# Replacements in a minibinder against a Chitinophaga UPF0102 protein

The target, UPF0102 protein SAMN05661012_01175 from Chitinophaga, or possibly one domain of it: MFTHLDLGKKGEEIAQAHFLAQDYIILCTNWKMGRREIDLIVRKEECLVFVEVKTLISDLWGYPEKNVTPAKIRAIQAVADGYMNRMKILPKRIRFDIVSITFRKDGSHELVHFEDCF

The starting minibinder, 64 residues long: REKLFRKMLRIVRRLGRRYAGDPEIRPLADEFLRIARKRRISDEEFWRMFELAVAITRLAQRRQ

Computed backbone of the complex, before any changes:
């Protein structure tokens, strides 16, 4: 039985598996700074990647409103800066990715990965 | 600072050309590009563009 929270958690688990299969290292999940959060922080070689995970239900035409707004982007970037300062990390490259996971009614899912989005 | 916009536009142009005859992908790509040409794109319209880009990519993955 899926609730809204259960789908988000499943989406994050699927996203983690996606990055692990591509030889990324998971550094942190659900990094919080105040009311703001980054869903996933991963690293491969000298590239630090901050990941926003979006879960979608149903077909294309029924998706409820979400939140790739300019304000959301700025919030993610600010939290990423805080993470690097707190952990004293100075990576050669920084990347912000979006992973979109769409759940079908039969329980299967589809994953779309947009690299270097902002 | 429109990295996401440019990324989506590049993807949708590429897949729209590759699947120009596809009855499911073509109308989605057409709608995306119609919004992308506007002088002002509201937050709601930008989110719609994101949904379209995701849907186009999903459908293209199914074609492979």
């Amino acid at each position: 039985m899926f609730t809204h929270l259960d789908l988000g958690k499943k989406g994050e688990e699927i996203a983690q598996a996606h990055f692990l299969a591509q030889d990324y290292i998971i550094l942190c999940t659900n990094w919080k700074m105040g009311r703001r959060e980054i869903d996933l922080i991963v690293r491969k070689e000298e590239c630090l990647v901050f990941v926003e995970v979006k879960t979608l239900i149903s077909d294309l035409w029924g998706y409820p409103e979400k939140n790739v707004t300019p304000a959301k982007i700025r919030a993610i970037q600010a939290v990423a800066d805080g993470y690097m300062n707190r952990m004293k990390i100075l990576p050669k490259r920084i990347r912000f990715d979006i992973v979109s996971i769409t759940f079908r009614k039969d329980g299967s899912h589809e994953l779309v990965h947009f690299e270097d989005c902002f | 600072r429109e990295k996401l916009f440019r990324k989506m536009l590049r993807i949708v142009r590429r897949l729209g050309r590759r699947y120009a005859g596809d009855p499911e992908i073509r109308p989605l790509a057409d709608e995306f590009l119609r919004i992308a040409r506007k002088r002002r794109i509201s937050d709601e319209e930008f989110w719609r563009m994101f949904e379209l880009a995701v849907a186009i990519t999903r459908l293209a993955q199914r074609r492979q």

The site spans target strands, which carry Lys54, Leu56, Ile98, Glu110, Val112 and Phe114, and loops that include Asn67 to Thr69 and Glu115 to Phe118. The binder meets it with helices 1 and 3.

All structures and rankings here come from computed predictions of the interface, and no affinity is measured. Each design is made from the best one so far, the incumbent, and compared with it. Replacements are always in the binder.

## Design 1: Gln61Arg

What does Gln61Arg do near the end of helix 3?

Result: The design ranks about the same, and the starting sequence remains the incumbent. Both residues hydrogen-bond to the backbone of target Leu111, and the added positive charge finds no new partner.

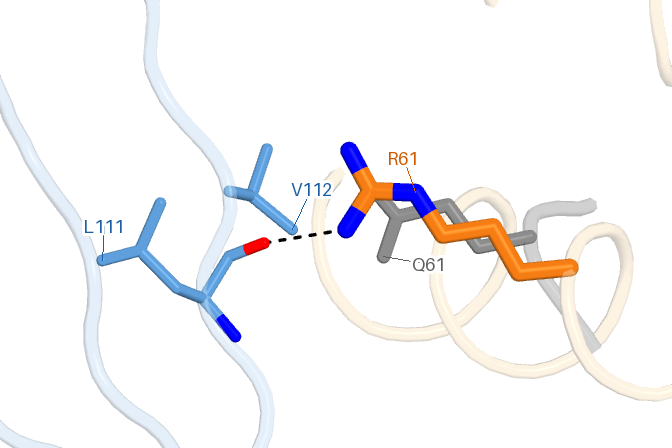
Gln61Arg beside target Leu111 and Val112, with the old side chain in gray, the new one in orange and target residues in blue. In every panel, a dashed line is a polar contact in that particular model; some don't hold up in repeat predictions, and the text doesn't count them.

## Design 2: Leu4Val and Trp47Tyr

How does the binder fare with Leu4Val in helix 1 and Trp47Tyr in helix 3?

Result: It ranks worse, and neither replacement is kept. In the incumbent, Leu4 rests against target Ile98 and Cys117, while Trp47 lies along target Lys66, Asn67 and Val68. Smaller side chains may cover these patches less well, but the variant cannot be placed reliably on the target, so its contacts are unknown.

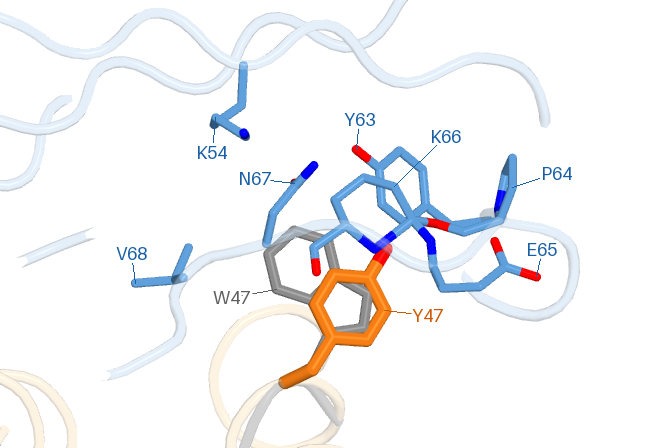
Trp47Tyr, overlaid on the earlier design's pose, near target Lys66, Asn67 and Val68.

## Design 3: Trp47Tyr and Gln61Arg

What if Trp47Tyr is paired with Gln61Arg instead?

Result: This pair also ranks worse and is dropped. There is no dependable model of the complex to explain why. Since Gln61Arg alone makes little difference, suspicion falls on tyrosine, which may suit the target's Asn67 loop less well than tryptophan.

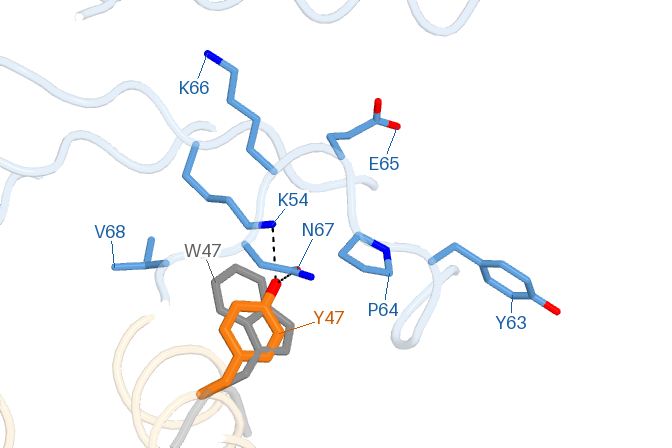
Trp47Tyr with target Lys54 and the stretch from Tyr63 to Val68.

## Design 4: Glu31Val and Arg58Glu

What follows from Glu31Val in helix 2 together with Arg58Glu in helix 3?

Result: The design ranks worse and is set aside, its position on the target uncertain. Binder Glu31 has no consistent contact to lose, whereas Arg58 lies against target Thr102 and forms a salt bridge with target Glu110. Reversing that charge could turn attraction into repulsion, though Glu31Val may also matter.

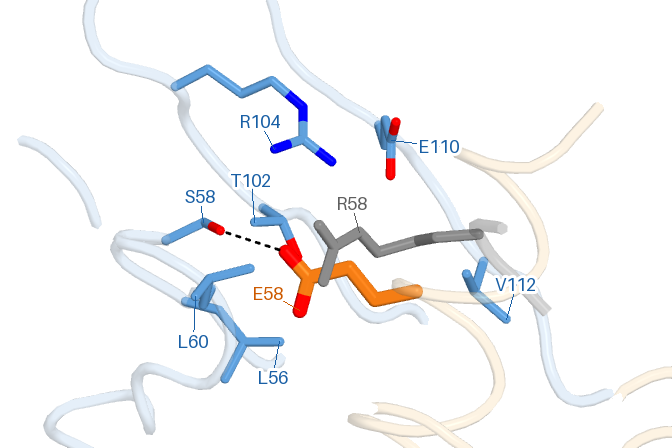
Arg58Glu near target Thr102, Arg104 and Glu110.

## Design 5: Lys3Tyr and Ala53Trp

How do two aromatic replacements, Lys3Tyr in helix 1 and Ala53Trp in helix 3, compare with the incumbent?

Result: Together they rank worse, so both are discarded. Tyrosine cannot reproduce the salt bridge from Lys3 to target Asp116, and tryptophan may be too bulky where Ala53 only grazes target Phe114. Both ideas are tentative, since no clear bound arrangement is predicted.

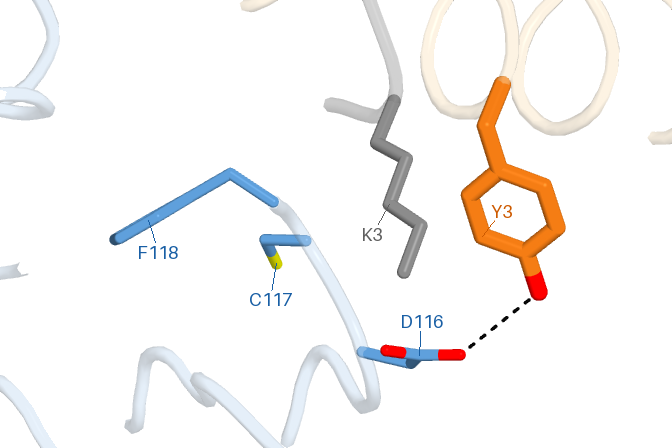
Lys3Tyr beside target Asp116, Cys117 and Phe118.

## Design 6: Thr57Ile and Gln61Arg

What happens when Thr57Ile accompanies Gln61Arg, one turn away on helix 3?

Result: The design ranks far better and becomes the incumbent, with both replacements. Threonine touches target Val112, while isoleucine reaches both Val112 and Phe114. Binder Arg61 preserves the hydrogen bond to the target Leu111 backbone. Because Gln61Arg alone is neutral, isoleucine probably drives the gain, offering a fully nonpolar side chain to a hydrophobic patch of strand.

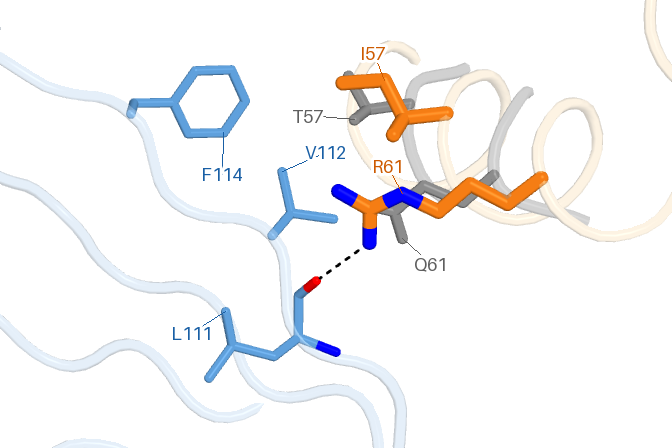
Thr57Ile and Gln61Arg with target Leu111, Val112 and Phe114.

## Design 7: Glu44Arg

Does the charge reversal Glu44Arg, early in helix 3, change the ranking?

Result: It ranks about level, and Glu44 stays. Glutamate has no lasting contact with the target and arginine merely brushes target Asn67, so the position seems too peripheral for its charge to count.

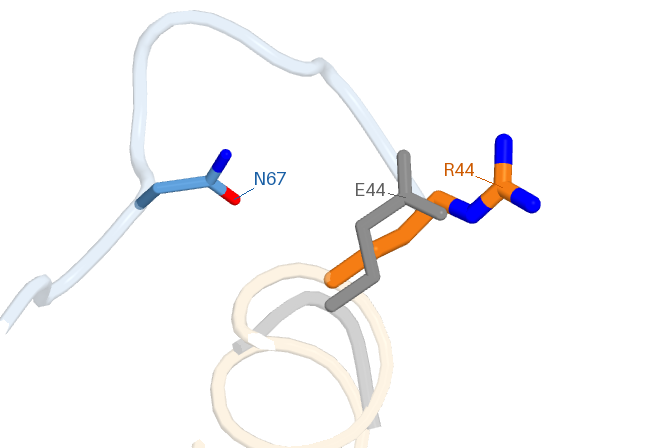
Glu44Arg near target Asn67.

## Design 8: Glu2Asn

What is the effect of Glu2Asn in the loop before helix 1?

Result: The design ranks better, and Asn2 joins the incumbent. Unlike glutamate, which has no regular partner, asparagine lightly touches target Ile73. Nearby, binder Leu4 gains packing against target Val68 and Ile98. The benefit may therefore lie in how the start of helix 1 settles, since asparagine's own contact explains little.

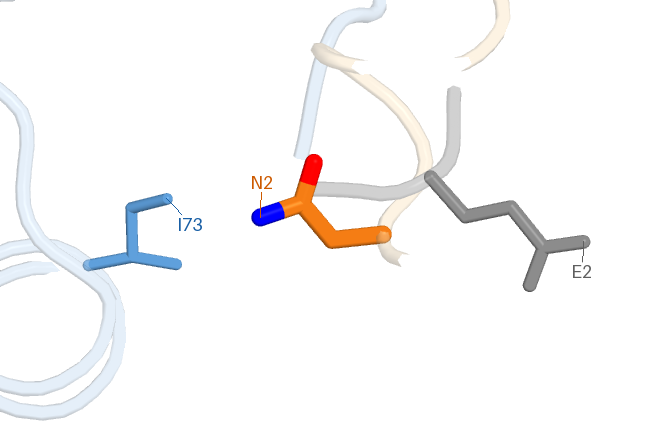
Glu2Asn near target Ile73.

## Design 9: Trp47His and Arg61Lys

Where do Trp47His and Arg61Lys, both in helix 3, leave the binder?

Result: It ranks better, and both are carried forward. Tryptophan packs against target Lys54, Leu56, Asn67 and Val68. Histidine gives up much of that packing but hydrogen-bonds to target Asn67 and the Val68 backbone. Binder Lys61 holds the same bond to target Leu111 as arginine. Polar contacts with the loop are a plausible source of the gain, although the two replacements are not tested apart.

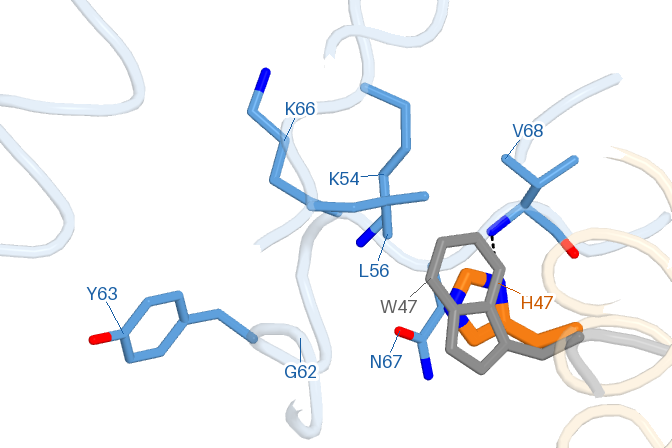
Trp47His among target Lys54, Leu56, Asn67 and Val68.

## Design 10: His47Asp

What does an acid do at the same position, with His47Asp?

Result: Aspartate ranks better and enters the incumbent. It loses histidine's hydrogen bond to target Asn67 but still touches that residue, keeps the bond to the Val68 backbone and adds a salt bridge to target Lys54. Binder Glu51 now pairs with that lysine too, and binder Arg48 regains contact with target Trp61. A short acid seems able to serve both the loop backbone and the nearby positive charge.

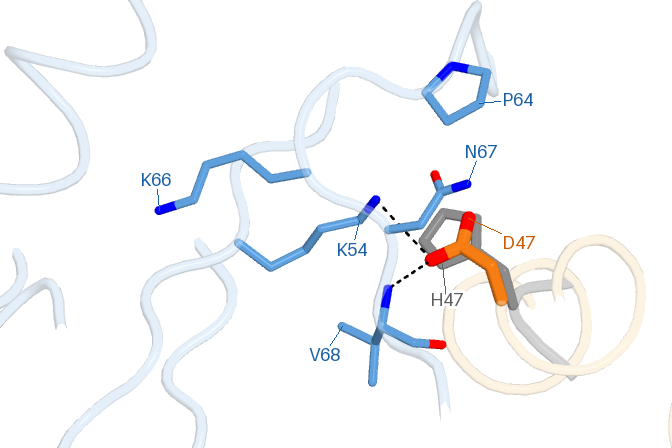
His47Asp with target Lys54, Asn67 and Val68.

## Design 11: Leu4Val and Arg62Lys

How do Leu4Val and Arg62Lys, at opposite ends of the binder, fare together?

Result: They rank far worse and are not adopted. Val4 retains the backbone hydrogen bond with target Cys117 and touches target Ile73 and Phe118, but lacks leucine's packing against Ile98 and Cys117. Binder Lys62 loses arginine's salt bridge to target Glu110 while remaining near the positive target Arg104. Shorter reach at either position could be responsible.

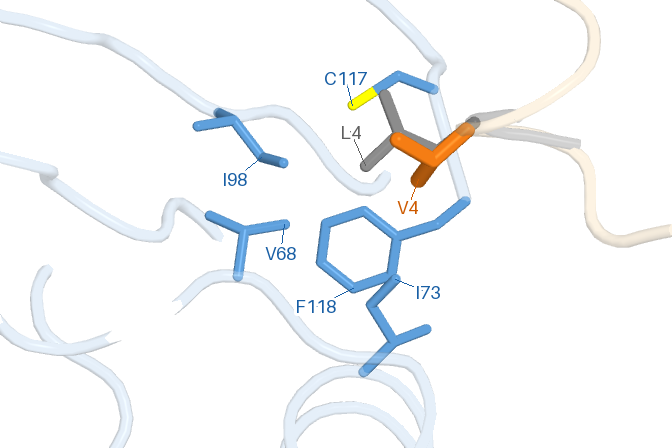
Leu4Val among target Ile73, Ile98, Cys117 and Phe118.

## Design 12: Asp47Glu and Glu51Lys

What comes of combining Asp47Glu and Glu51Lys on neighbouring turns of helix 3?

Result: The combination ranks worse, leaving the incumbent in place. Glu47 keeps the links to target Lys54 and the Val68 backbone, but no longer rests on Asn67. Binder Lys51 gains hydrogen bonds to the backbone of target Trp61 and Tyr63 while forfeiting glutamate's salt bridge to Lys54. The lost charge pairing, the longer acid or both may outweigh those new bonds.

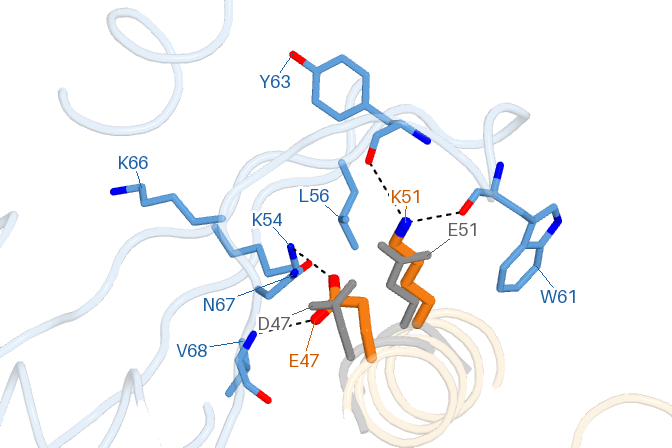
Glu51Lys and Asp47Glu near target Lys54, Trp61, Tyr63 and Val68.

## Design 13: Arg58Lys

How does Arg58Lys, which exchanges one positive side chain for another in helix 3, compare?

Result: Lysine ranks worse, so Arg58 is retained. It hydrogen-bonds to target Thr102 and touches target Glu110 and Val112, but arginine's salt bridge to Glu110 is gone. Charge alone appears insufficient here, and the longer, broader arginine probably presents it to the acid more effectively.

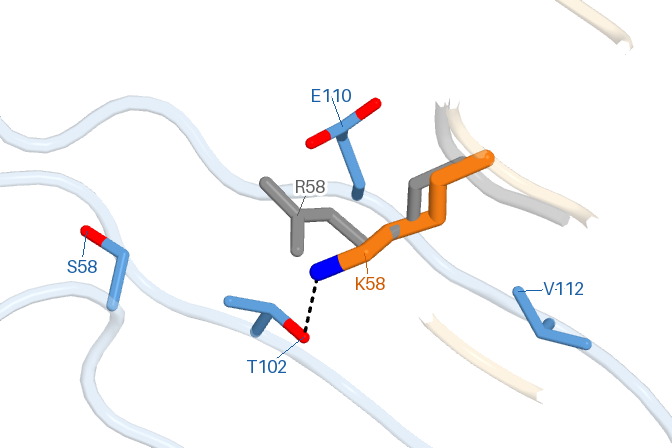
Arg58Lys with target Thr102, Glu110 and Val112.

## Design 14: Arg39Pro and Asp47His

What happens with Arg39Pro, in the loop before helix 3, alongside Asp47His?

Result: The design ranks worse, and the incumbent stands. Neither residue at binder position 39 engages the target consistently. Histidine recovers its hydrogen bond to target Asn67, but the salt bridges from binder positions 47 and 51 to target Lys54 both vanish. This agrees with design 10, though proline may have its own effect.

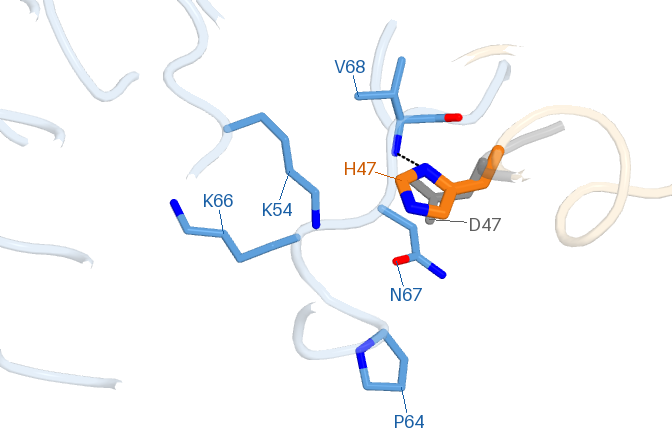
Asp47His beside target Lys54, Asn67 and Val68.

## Design 15: Lys7Arg

Does Lys7Arg in helix 1 make a difference?

Result: The ranking is essentially unchanged, and Lys7 remains. Both side chains hydrogen-bond to the backbone of target Glu115. Arginine adds a bond to the target Asp116 backbone but gives up packing against Cys117, apparently an even trade.

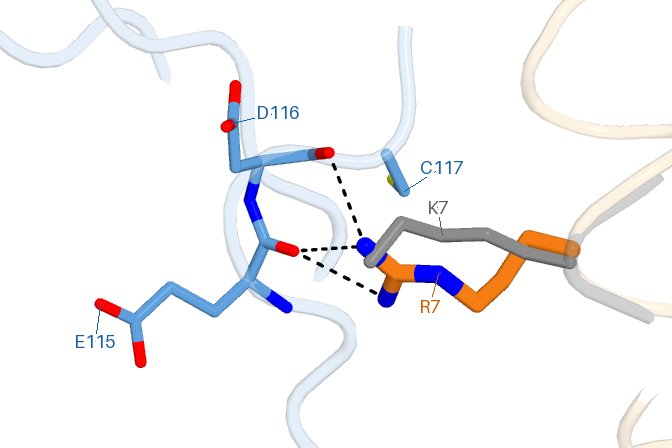
Lys7Arg with target Glu115, Asp116 and Cys117.

## Design 16: Phe46Leu

How does the binder respond to Phe46Leu in helix 3?

Result: It ranks far worse, so Phe46 is kept. The aromatic ring spans target Val68, Thr69 and Pro70, whereas leucine reaches only Pro70. Other contacts also disappear, including binder Leu4 with target Ile73 and the salt bridge from binder Glu51 to target Lys54. The broad ring may help seat the whole binder.

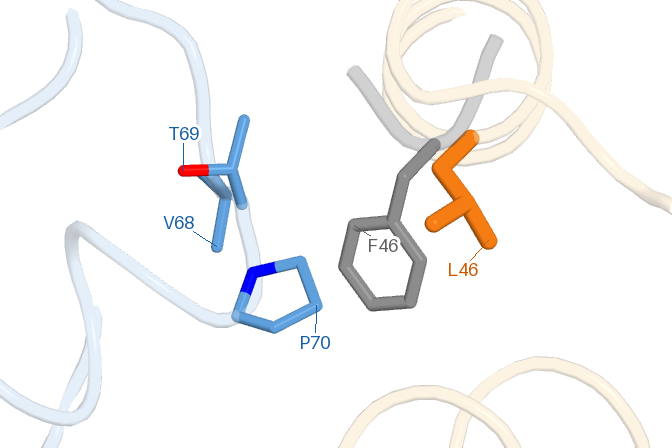
Phe46Leu beside target Val68, Thr69 and Pro70.

## Design 17: Arg62Gln

What does the uncharged replacement Arg62Gln do at the end of helix 3?

Result: It ranks on a par with the incumbent and is not taken up. Arginine pairs with target Glu110 but sits near the like charge of target Arg104, and glutamine scarcely meets either. Losing an attraction and a repulsion together may cancel out. Lysine in design 11, by contrast, keeps only the repulsion.

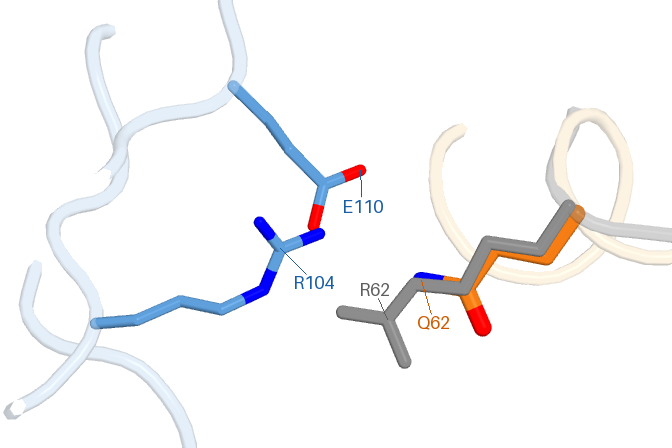
Arg62Gln near target Arg104 and Glu110.

## Design 18: Asp47Arg and Phe50Ile

What is the outcome of Asp47Arg with Phe50Ile, both in helix 3?

Result: The pair ranks far worse and is discarded. Arg47 touches target Pro64 and Asn67 but lacks aspartate's bonds to Lys54 and the Val68 backbone. Binder Phe50 covers target Lys54, Val68, Ile98, Ser100 and Phe114, of which isoleucine retains only Val68. Polar pairing and central packing are lost together, so their shares cannot be separated.

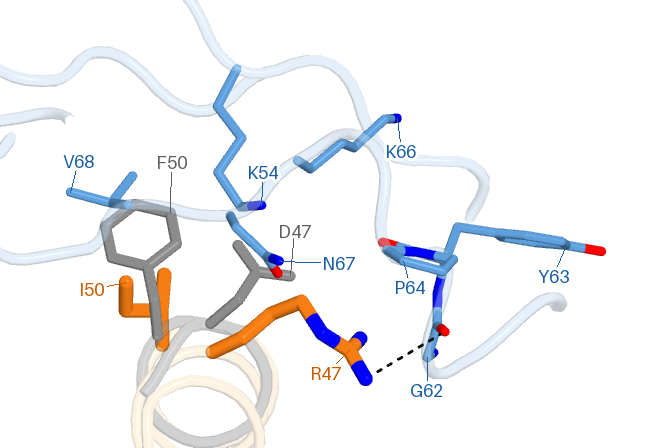
Asp47Arg and Phe50Ile near target Lys54, Pro64, Asn67 and Val68.

## The overall best design

Design 10 is the best, ranking far better than the start, with a confidently predicted interface. It carries Glu2Asn, Trp47Asp, Thr57Ile and Gln61Lys.

Its sequence: RNKLFRKMLRIVRRLGRRYAGDPEIRPLADEFLRIARKRRISDEEFDRMFELAVAIIRLAKRRQ

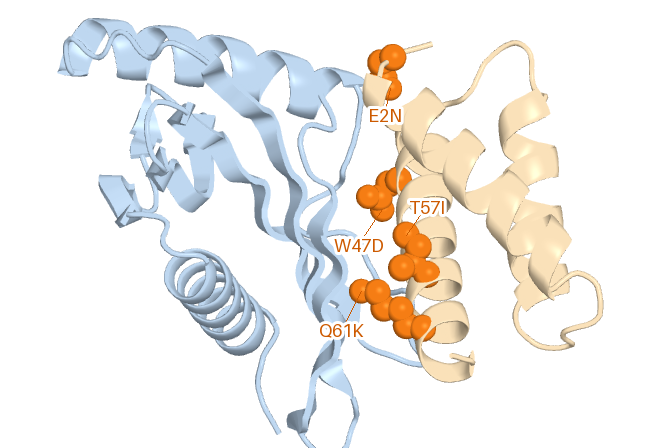
The whole final complex, with the target in pale blue, the binder in pale orange and side chains that differ from the start as orange spheres.

## What does this target want from a binder?

The predictions favor a hydrophobic face on helix 3. Binder Phe46 covers target Val68 to Pro70, while binder Phe50, Val54 and Ile57 surround target Phe114. On helix 1, binder Leu4 packs against target Ile73 and Ile98, and binder Lys3 and Lys7 hold the target loop from Glu115 to Phe118. Just before that helix, asparagine is preferred to glutamate at position 2.

They also favor well-placed charges: binder Asp47 and Glu51 facing target Lys54, and binder Arg58 facing target Glu110. Binder position 61 reaches the target Leu111 backbone with glutamine, arginine or lysine. Arginine is tolerated at binder positions 7 and 44, as is glutamine at 62.

The clearest replacements to avoid are leucine at 46 and lysine at 58. On evidence from paired replacements only, the predictions also discourage shrinking Leu4 or Phe50, placing tyrosine at 47, and reversing the charges at 47, 51 or 58.